Designing a nanobody against FlhA

The target is flagellar biosynthesis protein FlhA from Roseburia intestinalis.

Target sequence: MTEYVRQSLKKAISSKYFPANETTSVITLDPKVEQEIMASVKQTEQGAYLTLDPETTKAIMNSVQNEVTKLENMGKTPIVITSPIVRMYFKKLTEDYFKDLIVVSYNEIESNVELQSVGIISRDGDK

Starting nanobody, numbered sequentially rather than by an antibody scheme: QVQLVESGGGVVQPGRSLRLSCAASGSIYRIYEMGWYRQAPGKQRELVASIDVVGGITNYADSVKGRFTISRDNSKNTMYLQMNSLKPEDTAVYYCYADLVEIDPNGKISIGDYWGQGTQVTVSS

All structures and binding effects described here are computed predictions, not laboratory measurements.

1. What happens with threonine in place of Tyr32, in the binder's CDR1? The calculation strongly disfavors it. Tyr32 rests against the target's Pro84 and Tyr106, whereas the threonine variant has no reliable placement on the target. A short, branched side chain probably cannot cover those two rings as tyrosine does.

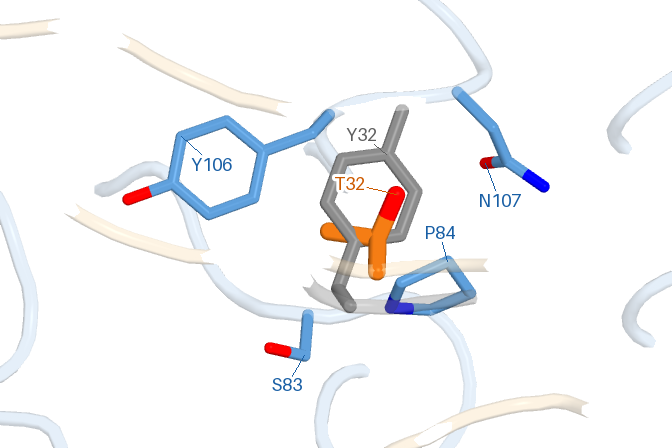
Threonine in place of binder Tyr32 near target Pro84 and Tyr106, with the old side chain gray, the new one orange and target residues blue. In every panel, a dashed line is a polar contact in that particular model; the discussion ignores those that don't recur across predictions.

2. How does the binder fare with isoleucine in place of Tyr32, threonine in place of Val54 and isoleucine in place of Val101? The set is heavily disfavored, and the model finds no convincing complex. Besides altering position 32, it changes a CDR2 valine touching the target's Glu34 and Ile85 and a CDR3 valine touching the target's Tyr106. Losing the aromatic ring might be enough, but the three effects cannot be separated.

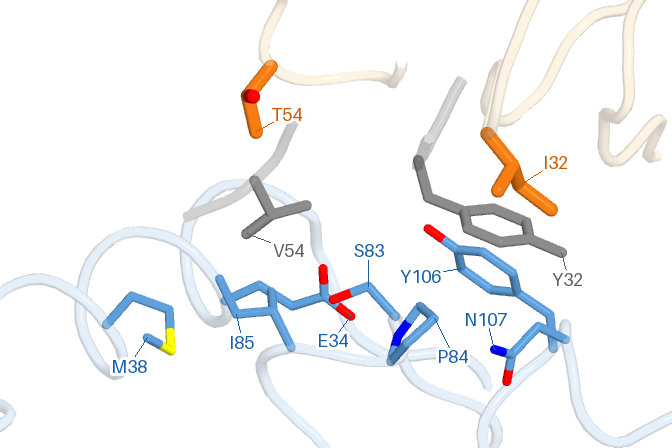
Isoleucine in place of binder Tyr32 and threonine in place of Val54, near target Glu34, Pro84, Ile85 and Tyr106.

3. What does histidine in place of the binder's Tyr32 do? It too is strongly disfavored by the calculation, with no dependable binding arrangement. Histidine retains a ring, but a smaller and more polar one. The target's Pro84 and Tyr106 seem to call for tyrosine's broader surface.

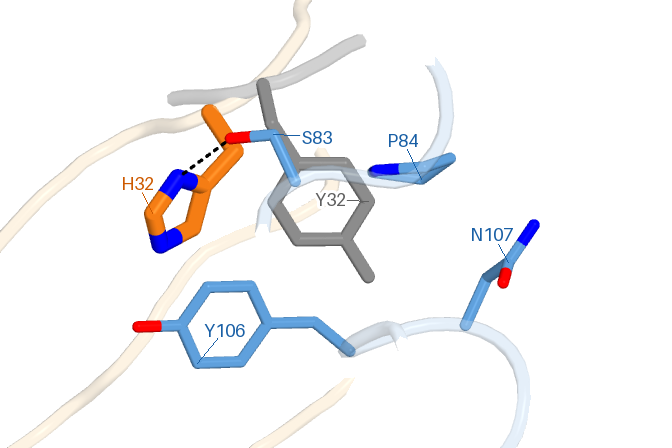
Histidine in place of binder Tyr32, near target Pro84 and Tyr106.

4. What follows from serine in place of Val101, valine in place of Ile103 and phenylalanine in place of Ile111, all in the binder's CDR3? The calculation disfavors this by a wide margin and cannot place the binder with confidence. Originally, Val101 and Ile111 both meet the target's Tyr106, Ile111 also meets the target's Ile109, and Ile103 only grazes the target's Thr28 and Ser117. Making one side chain polar and another bulkier may spoil the hydrophobic fit around that tyrosine, though neither is tested alone.

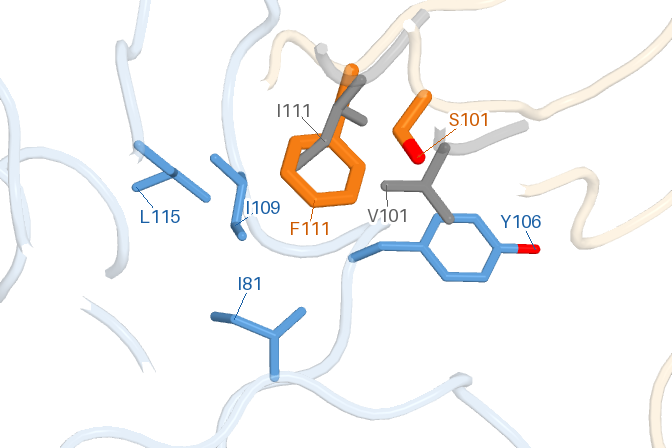
Phenylalanine in place of binder Ile111 and serine in place of Val101, near target Tyr106 and Ile109.

5. What is the effect of lysine in place of Arg30, in the binder's CDR1? The substitution is disfavored. Arginine lies against the target's Pro31. Lysine keeps that contact, reaches the target's Glu34 and Tyr106, forms a salt bridge with Glu34 and hydrogen-bonds to the backbone of the target's Leu29. These additions look helpful, so the contacts do not explain the result.

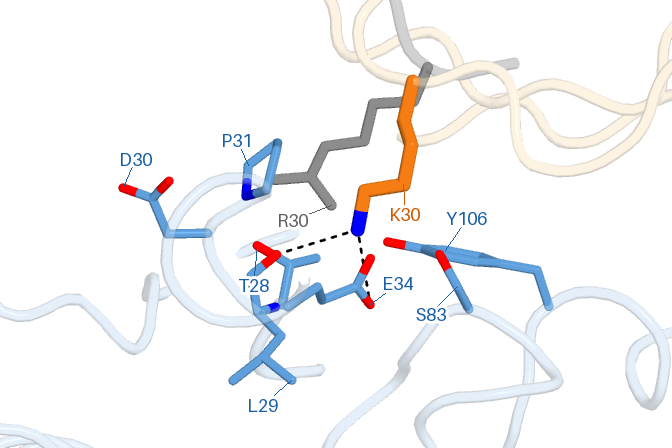
Lysine in place of binder Arg30, near target Leu29, Pro31, Glu34 and Tyr106.

6. How does the binder respond to tryptophan in place of Gly55, tyrosine in place of Ile103 and phenylalanine in place of Ile109? This combination is strongly disfavored and yields no trustworthy complex. Gly55 in CDR2 and Ile103 in CDR3 only brush the target, while Ile109 sits against the target's strand residues Leu115 and Ser117, with a backbone hydrogen bond to Leu115. The added rings may crowd the interface, but which one matters is unknown.

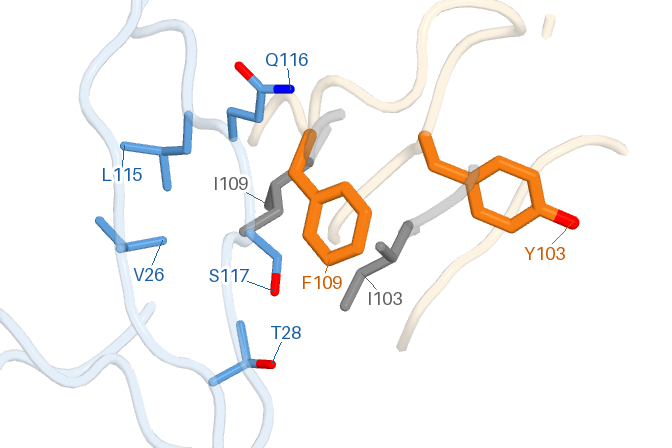
Phenylalanine in place of binder Ile109 and tyrosine in place of Ile103, near target Thr28, Leu115 and Ser117.

7. What about valine in place of the binder's Ile109? The calculation is essentially indifferent, and isoleucine stays. Valine preserves the backbone hydrogen bond to the target's Leu115 and the packing against Leu115 and Ser117, while the binder's Ile103 gains contact with the target's Thr28. Both side chains are hydrophobic and beta-branched, which probably suits pairing with a strand.

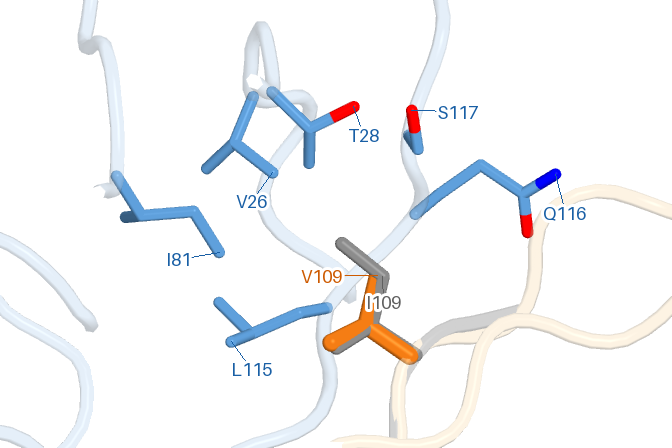
Valine in place of binder Ile109, near target Ile81, Leu115 and Ser117.

8. What comes of glycine in place of Arg30, proline in place of Gly107 and threonine in place of Ile111 in the binder? Together they are heavily disfavored, leaving the binder's placement uncertain. Glycine removes the side chain that touches the target's Pro31, and threonine brings a hydroxyl to a hydrophobic contact with the target's Tyr106 and Ile109. Proline, rigid and lacking a backbone NH, could upset Gly107's backbone hydrogen bond with the target's Ser117. Any of these might contribute.

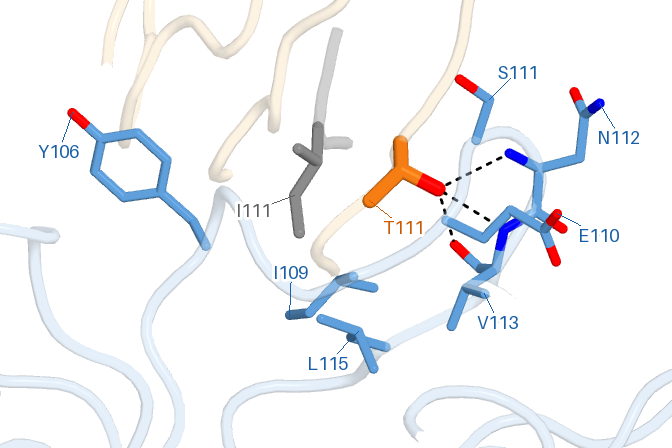
Threonine in place of binder Ile111, near target Tyr106, Ile109 and Leu115.

9. How does tyrosine in place of the binder's Arg30 compare? It is neither favored nor disfavored, so arginine remains. Tyrosine maintains the contact with the target's Pro31 and adds packing and a hydrogen bond with the target's Glu34. A positive charge is apparently dispensable here.

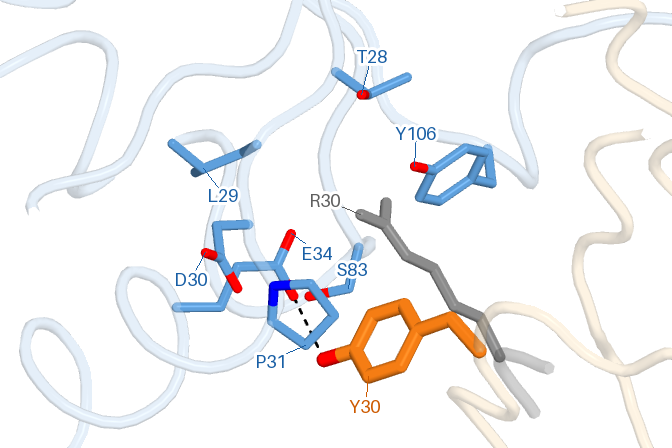
Tyrosine in place of binder Arg30, near target Pro31 and Glu34.

10. What happens with aspartate in place of the binder's Arg30? The calculation disfavors it. The contact with the target's Pro31 disappears, and a negative charge sits close to the target's Glu34, where repulsion is likely. The binder's Tyr29 and Tyr32 pick up the target's Tyr106 and Asn107, respectively, but its Asp52 and Ile57 lose the target's Ile85, suggesting a shifted fit.

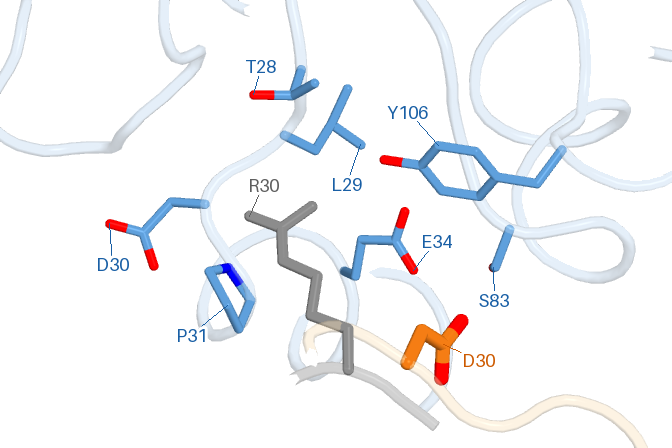
Aspartate in place of binder Arg30, near target Pro31 and Glu34.

11. What does phenylalanine in place of Tyr29, in the binder's CDR1, do? It is favored by the calculation, and this becomes the best design so far. Tyrosine has no consistent contact with the target, whereas phenylalanine settles against the target's Thr28 and Pro31. The binder's Ile103 also gains contact with the target's Ser117. Without a hydroxyl to accommodate, the ring can presumably nestle closer to this surface.

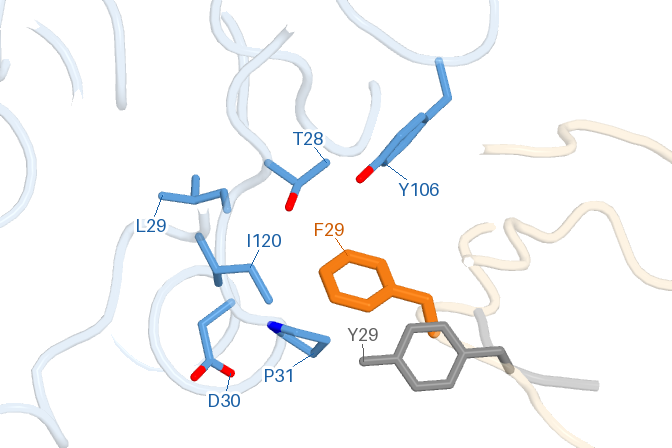
Phenylalanine in place of binder Tyr29, near target Thr28, Pro31 and Ile120.

12. How does that design fare with histidine in place of Arg30, alanine in place of Gly55 and arginine in place of Lys108? The calculation favors the set, and all three enter the best design so far. In the Phe29 design, Arg30 packs against the target's Pro31, hydrogen-bonds to its backbone and forms a salt bridge with the target's Glu34. Histidine keeps the packing and instead hydrogen-bonds to the target's Glu34 and Ser83. Alanine's methyl turns a glancing contact with the target's Met38 into packing, while Arg108, like lysine, only skims the target's Leu115 and Gln116. The binder's Val54 and Ile109 also gain the target's Gln35 and Ile81, respectively. No single substitution can be credited.

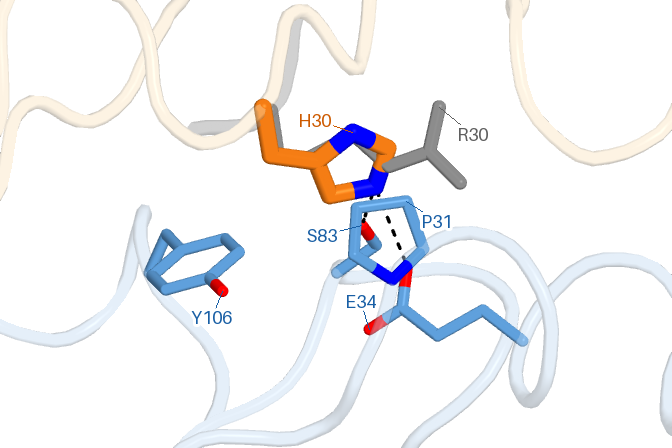
Histidine in place of binder Arg30, near target Pro31, Glu34, Ser83 and Tyr106.

13. What follows from isoleucine in place of the binder's Phe29? The substitution is strongly disfavored. In the best design so far, Phe29 spans the target's Thr28, Pro31 and Ile120, but with isoleucine no reliable complex emerges. Hydrophobicity alone seems insufficient, and the ring's flat shape and reach probably matter.

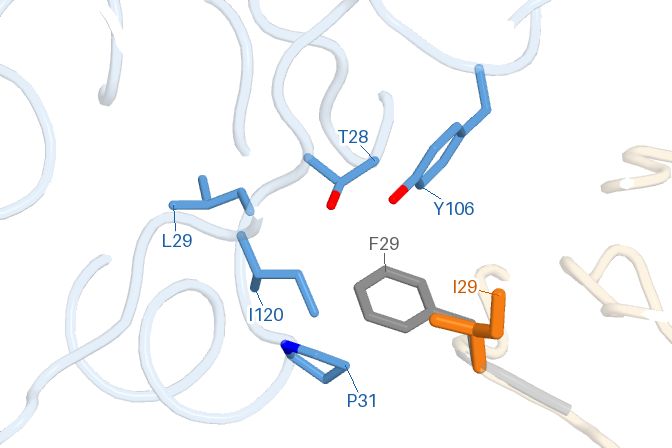
Isoleucine in place of binder Phe29, laid onto the earlier design's pose, near target Thr28, Pro31 and Ile120.

14. What is the effect of glutamate in place of Met34, glutamine in place of Glu102 and serine in place of Asn106 in the binder? The calculation shows no real preference, and none is kept. Binder positions 34 and 102 have no lasting target contact before or after. Serine in CDR3 retains asparagine's backbone hydrogen bond to the target's Gln116, which may explain the tolerance, although the binder's Ile103 loses the target's Ser117.

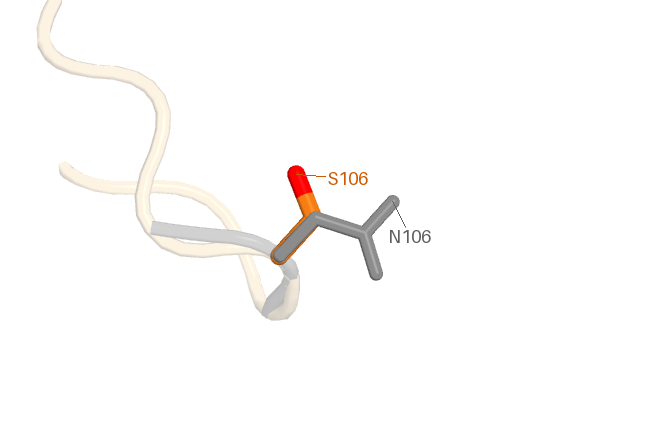
Serine in place of binder Asn106, with no target residue close enough to be drawn.

15. How does leucine in place of the binder's Asn106 compare? It is neither favored nor disfavored, and asparagine stays. The hydrogen bond to the target's Gln116 survives again, while the binder's Val54 loses the target's Gln35. Because that bond involves backbone, the side chain's identity appears to matter little.

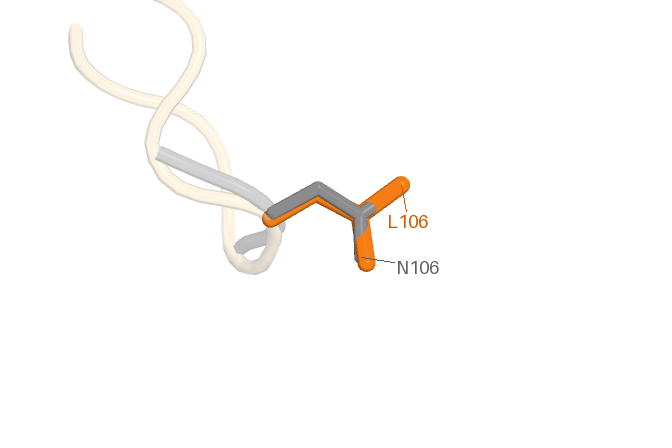
Leucine in place of binder Asn106, with no target residue close enough to be drawn.

16. What comes of leucine in place of Phe29, isoleucine in place of Arg108 and alanine in place of Ile109 in the binder? The calculation heavily disfavors them. Leucine holds none of phenylalanine's contacts. Alanine keeps its backbone bond and packing with the target's Leu115 but loses Ile81 and Ser117, while Ile108 gains the target's Glu114 and Gln116. The binder's His30 also loses its contact with the target's Pro31 and its hydrogen bond to Glu34, and its Val54 loses the target's Met38. The loss of the ring echoes step 13, though it is not isolated here.

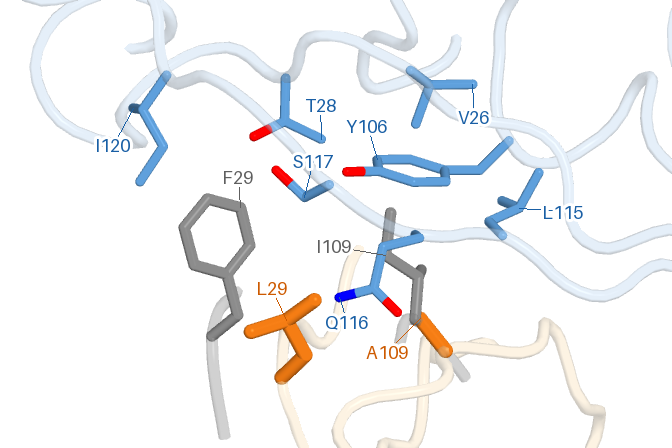
Alanine in place of binder Ile109 and leucine in place of Phe29, near target Thr28, Leu115, Ser117 and Ile120.

17. What does tyrosine in place of the binder's His30 do? It is strongly disfavored by the calculation. Tyrosine keeps the target's Pro31 contact and Glu34 hydrogen bond, loses the Ser83 hydrogen bond, and adds packing against Glu34, Ser83 and Tyr106. Meanwhile the binder's Phe29, Val54 and Ile109 lose the target's Thr28, Ile85 and Ile81, respectively. The larger ring may displace its neighbors in this design, even though it matches arginine in the different setting of step 9.

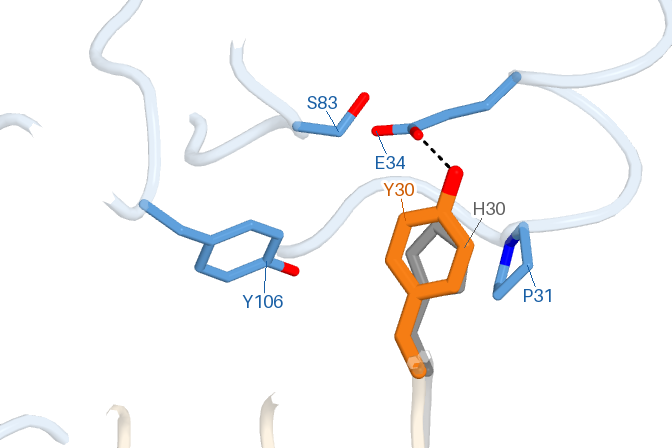
Tyrosine in place of binder His30, near target Pro31, Glu34, Ser83 and Tyr106.

18. What happens with asparagine in place of Asp52, in the binder's CDR2? The calculation favors it, and it is kept. Both residues lie against the target's Ile85, and a neutral amide is plausibly easier to bury beside that hydrophobic side chain than a carboxylate. The binder's His30 also trades its hydrogen bonds to the target's Glu34 and Ser83 for one to Tyr106, and now packs against Glu34.

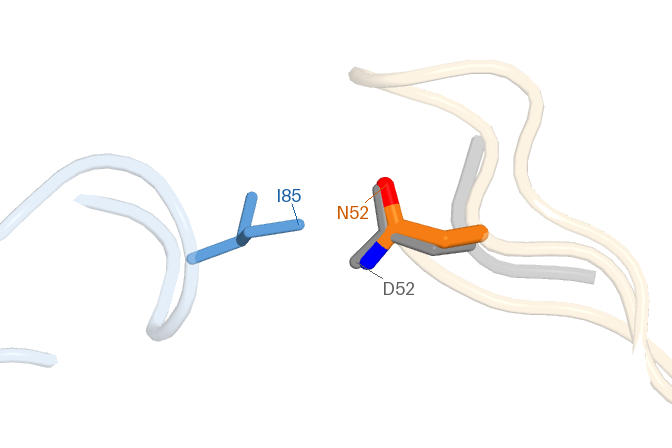
Asparagine in place of binder Asp52, beside target Ile85.

The best design overall carries Phe29, His30, Asn52, Ala55 and Arg108, from steps 11, 12 and 18. The calculation strongly favors it over the starting nanobody and predicts its interface with confidence.

Final sequence: QVQLVESGGGVVQPGRSLRLSCAASGSIFHIYEMGWYRQAPGKQRELVASINVVAGITNYADSVKGRFTISRDNSKNTMYLQMNSLKPEDTAVYYCYADLVEIDPNGRISIGDYWGQGTQVTVSS

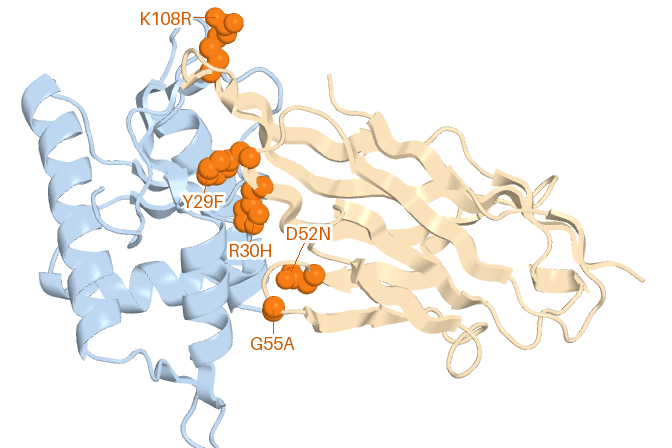
The whole final complex, with the target pale blue, the binder pale orange and side chains that differ from the start as orange spheres.

In CDR1, the predictions favor phenylalanine at position 29, over the target's Thr28, Pro31 and Ile120, and tyrosine at 32, against the target's Ser83, Pro84 and Tyr106. Smaller replacements fare badly at both. At position 30, beside the target's Pro31 and Glu34, they prefer histidine to tyrosine in the later design and arginine to lysine or aspartate in the starting one.

In CDR2, the favored design has neutral asparagine at 52 against the target's Ile85, with the small hydrophobic Val54 and Ala55 against the target's Met38. In CDR3, Val101 and Ile111 cover the target's Tyr106, while Asn106, Gly107 and Ile109 make backbone hydrogen bonds with the target's strand from Leu115 to Ser117. Binder position 109 accepts isoleucine or valine, and 106 tolerates polar or hydrophobic side chains. The predictions argue against giving up the CDR1 aromatic rings or placing negative charge at binder positions 30 and 52. Less certainly, since these appear only in combinations, they also discourage bulky rings at 55, 103, 109 and 111, polar residues at 101 and 111, and proline at 107.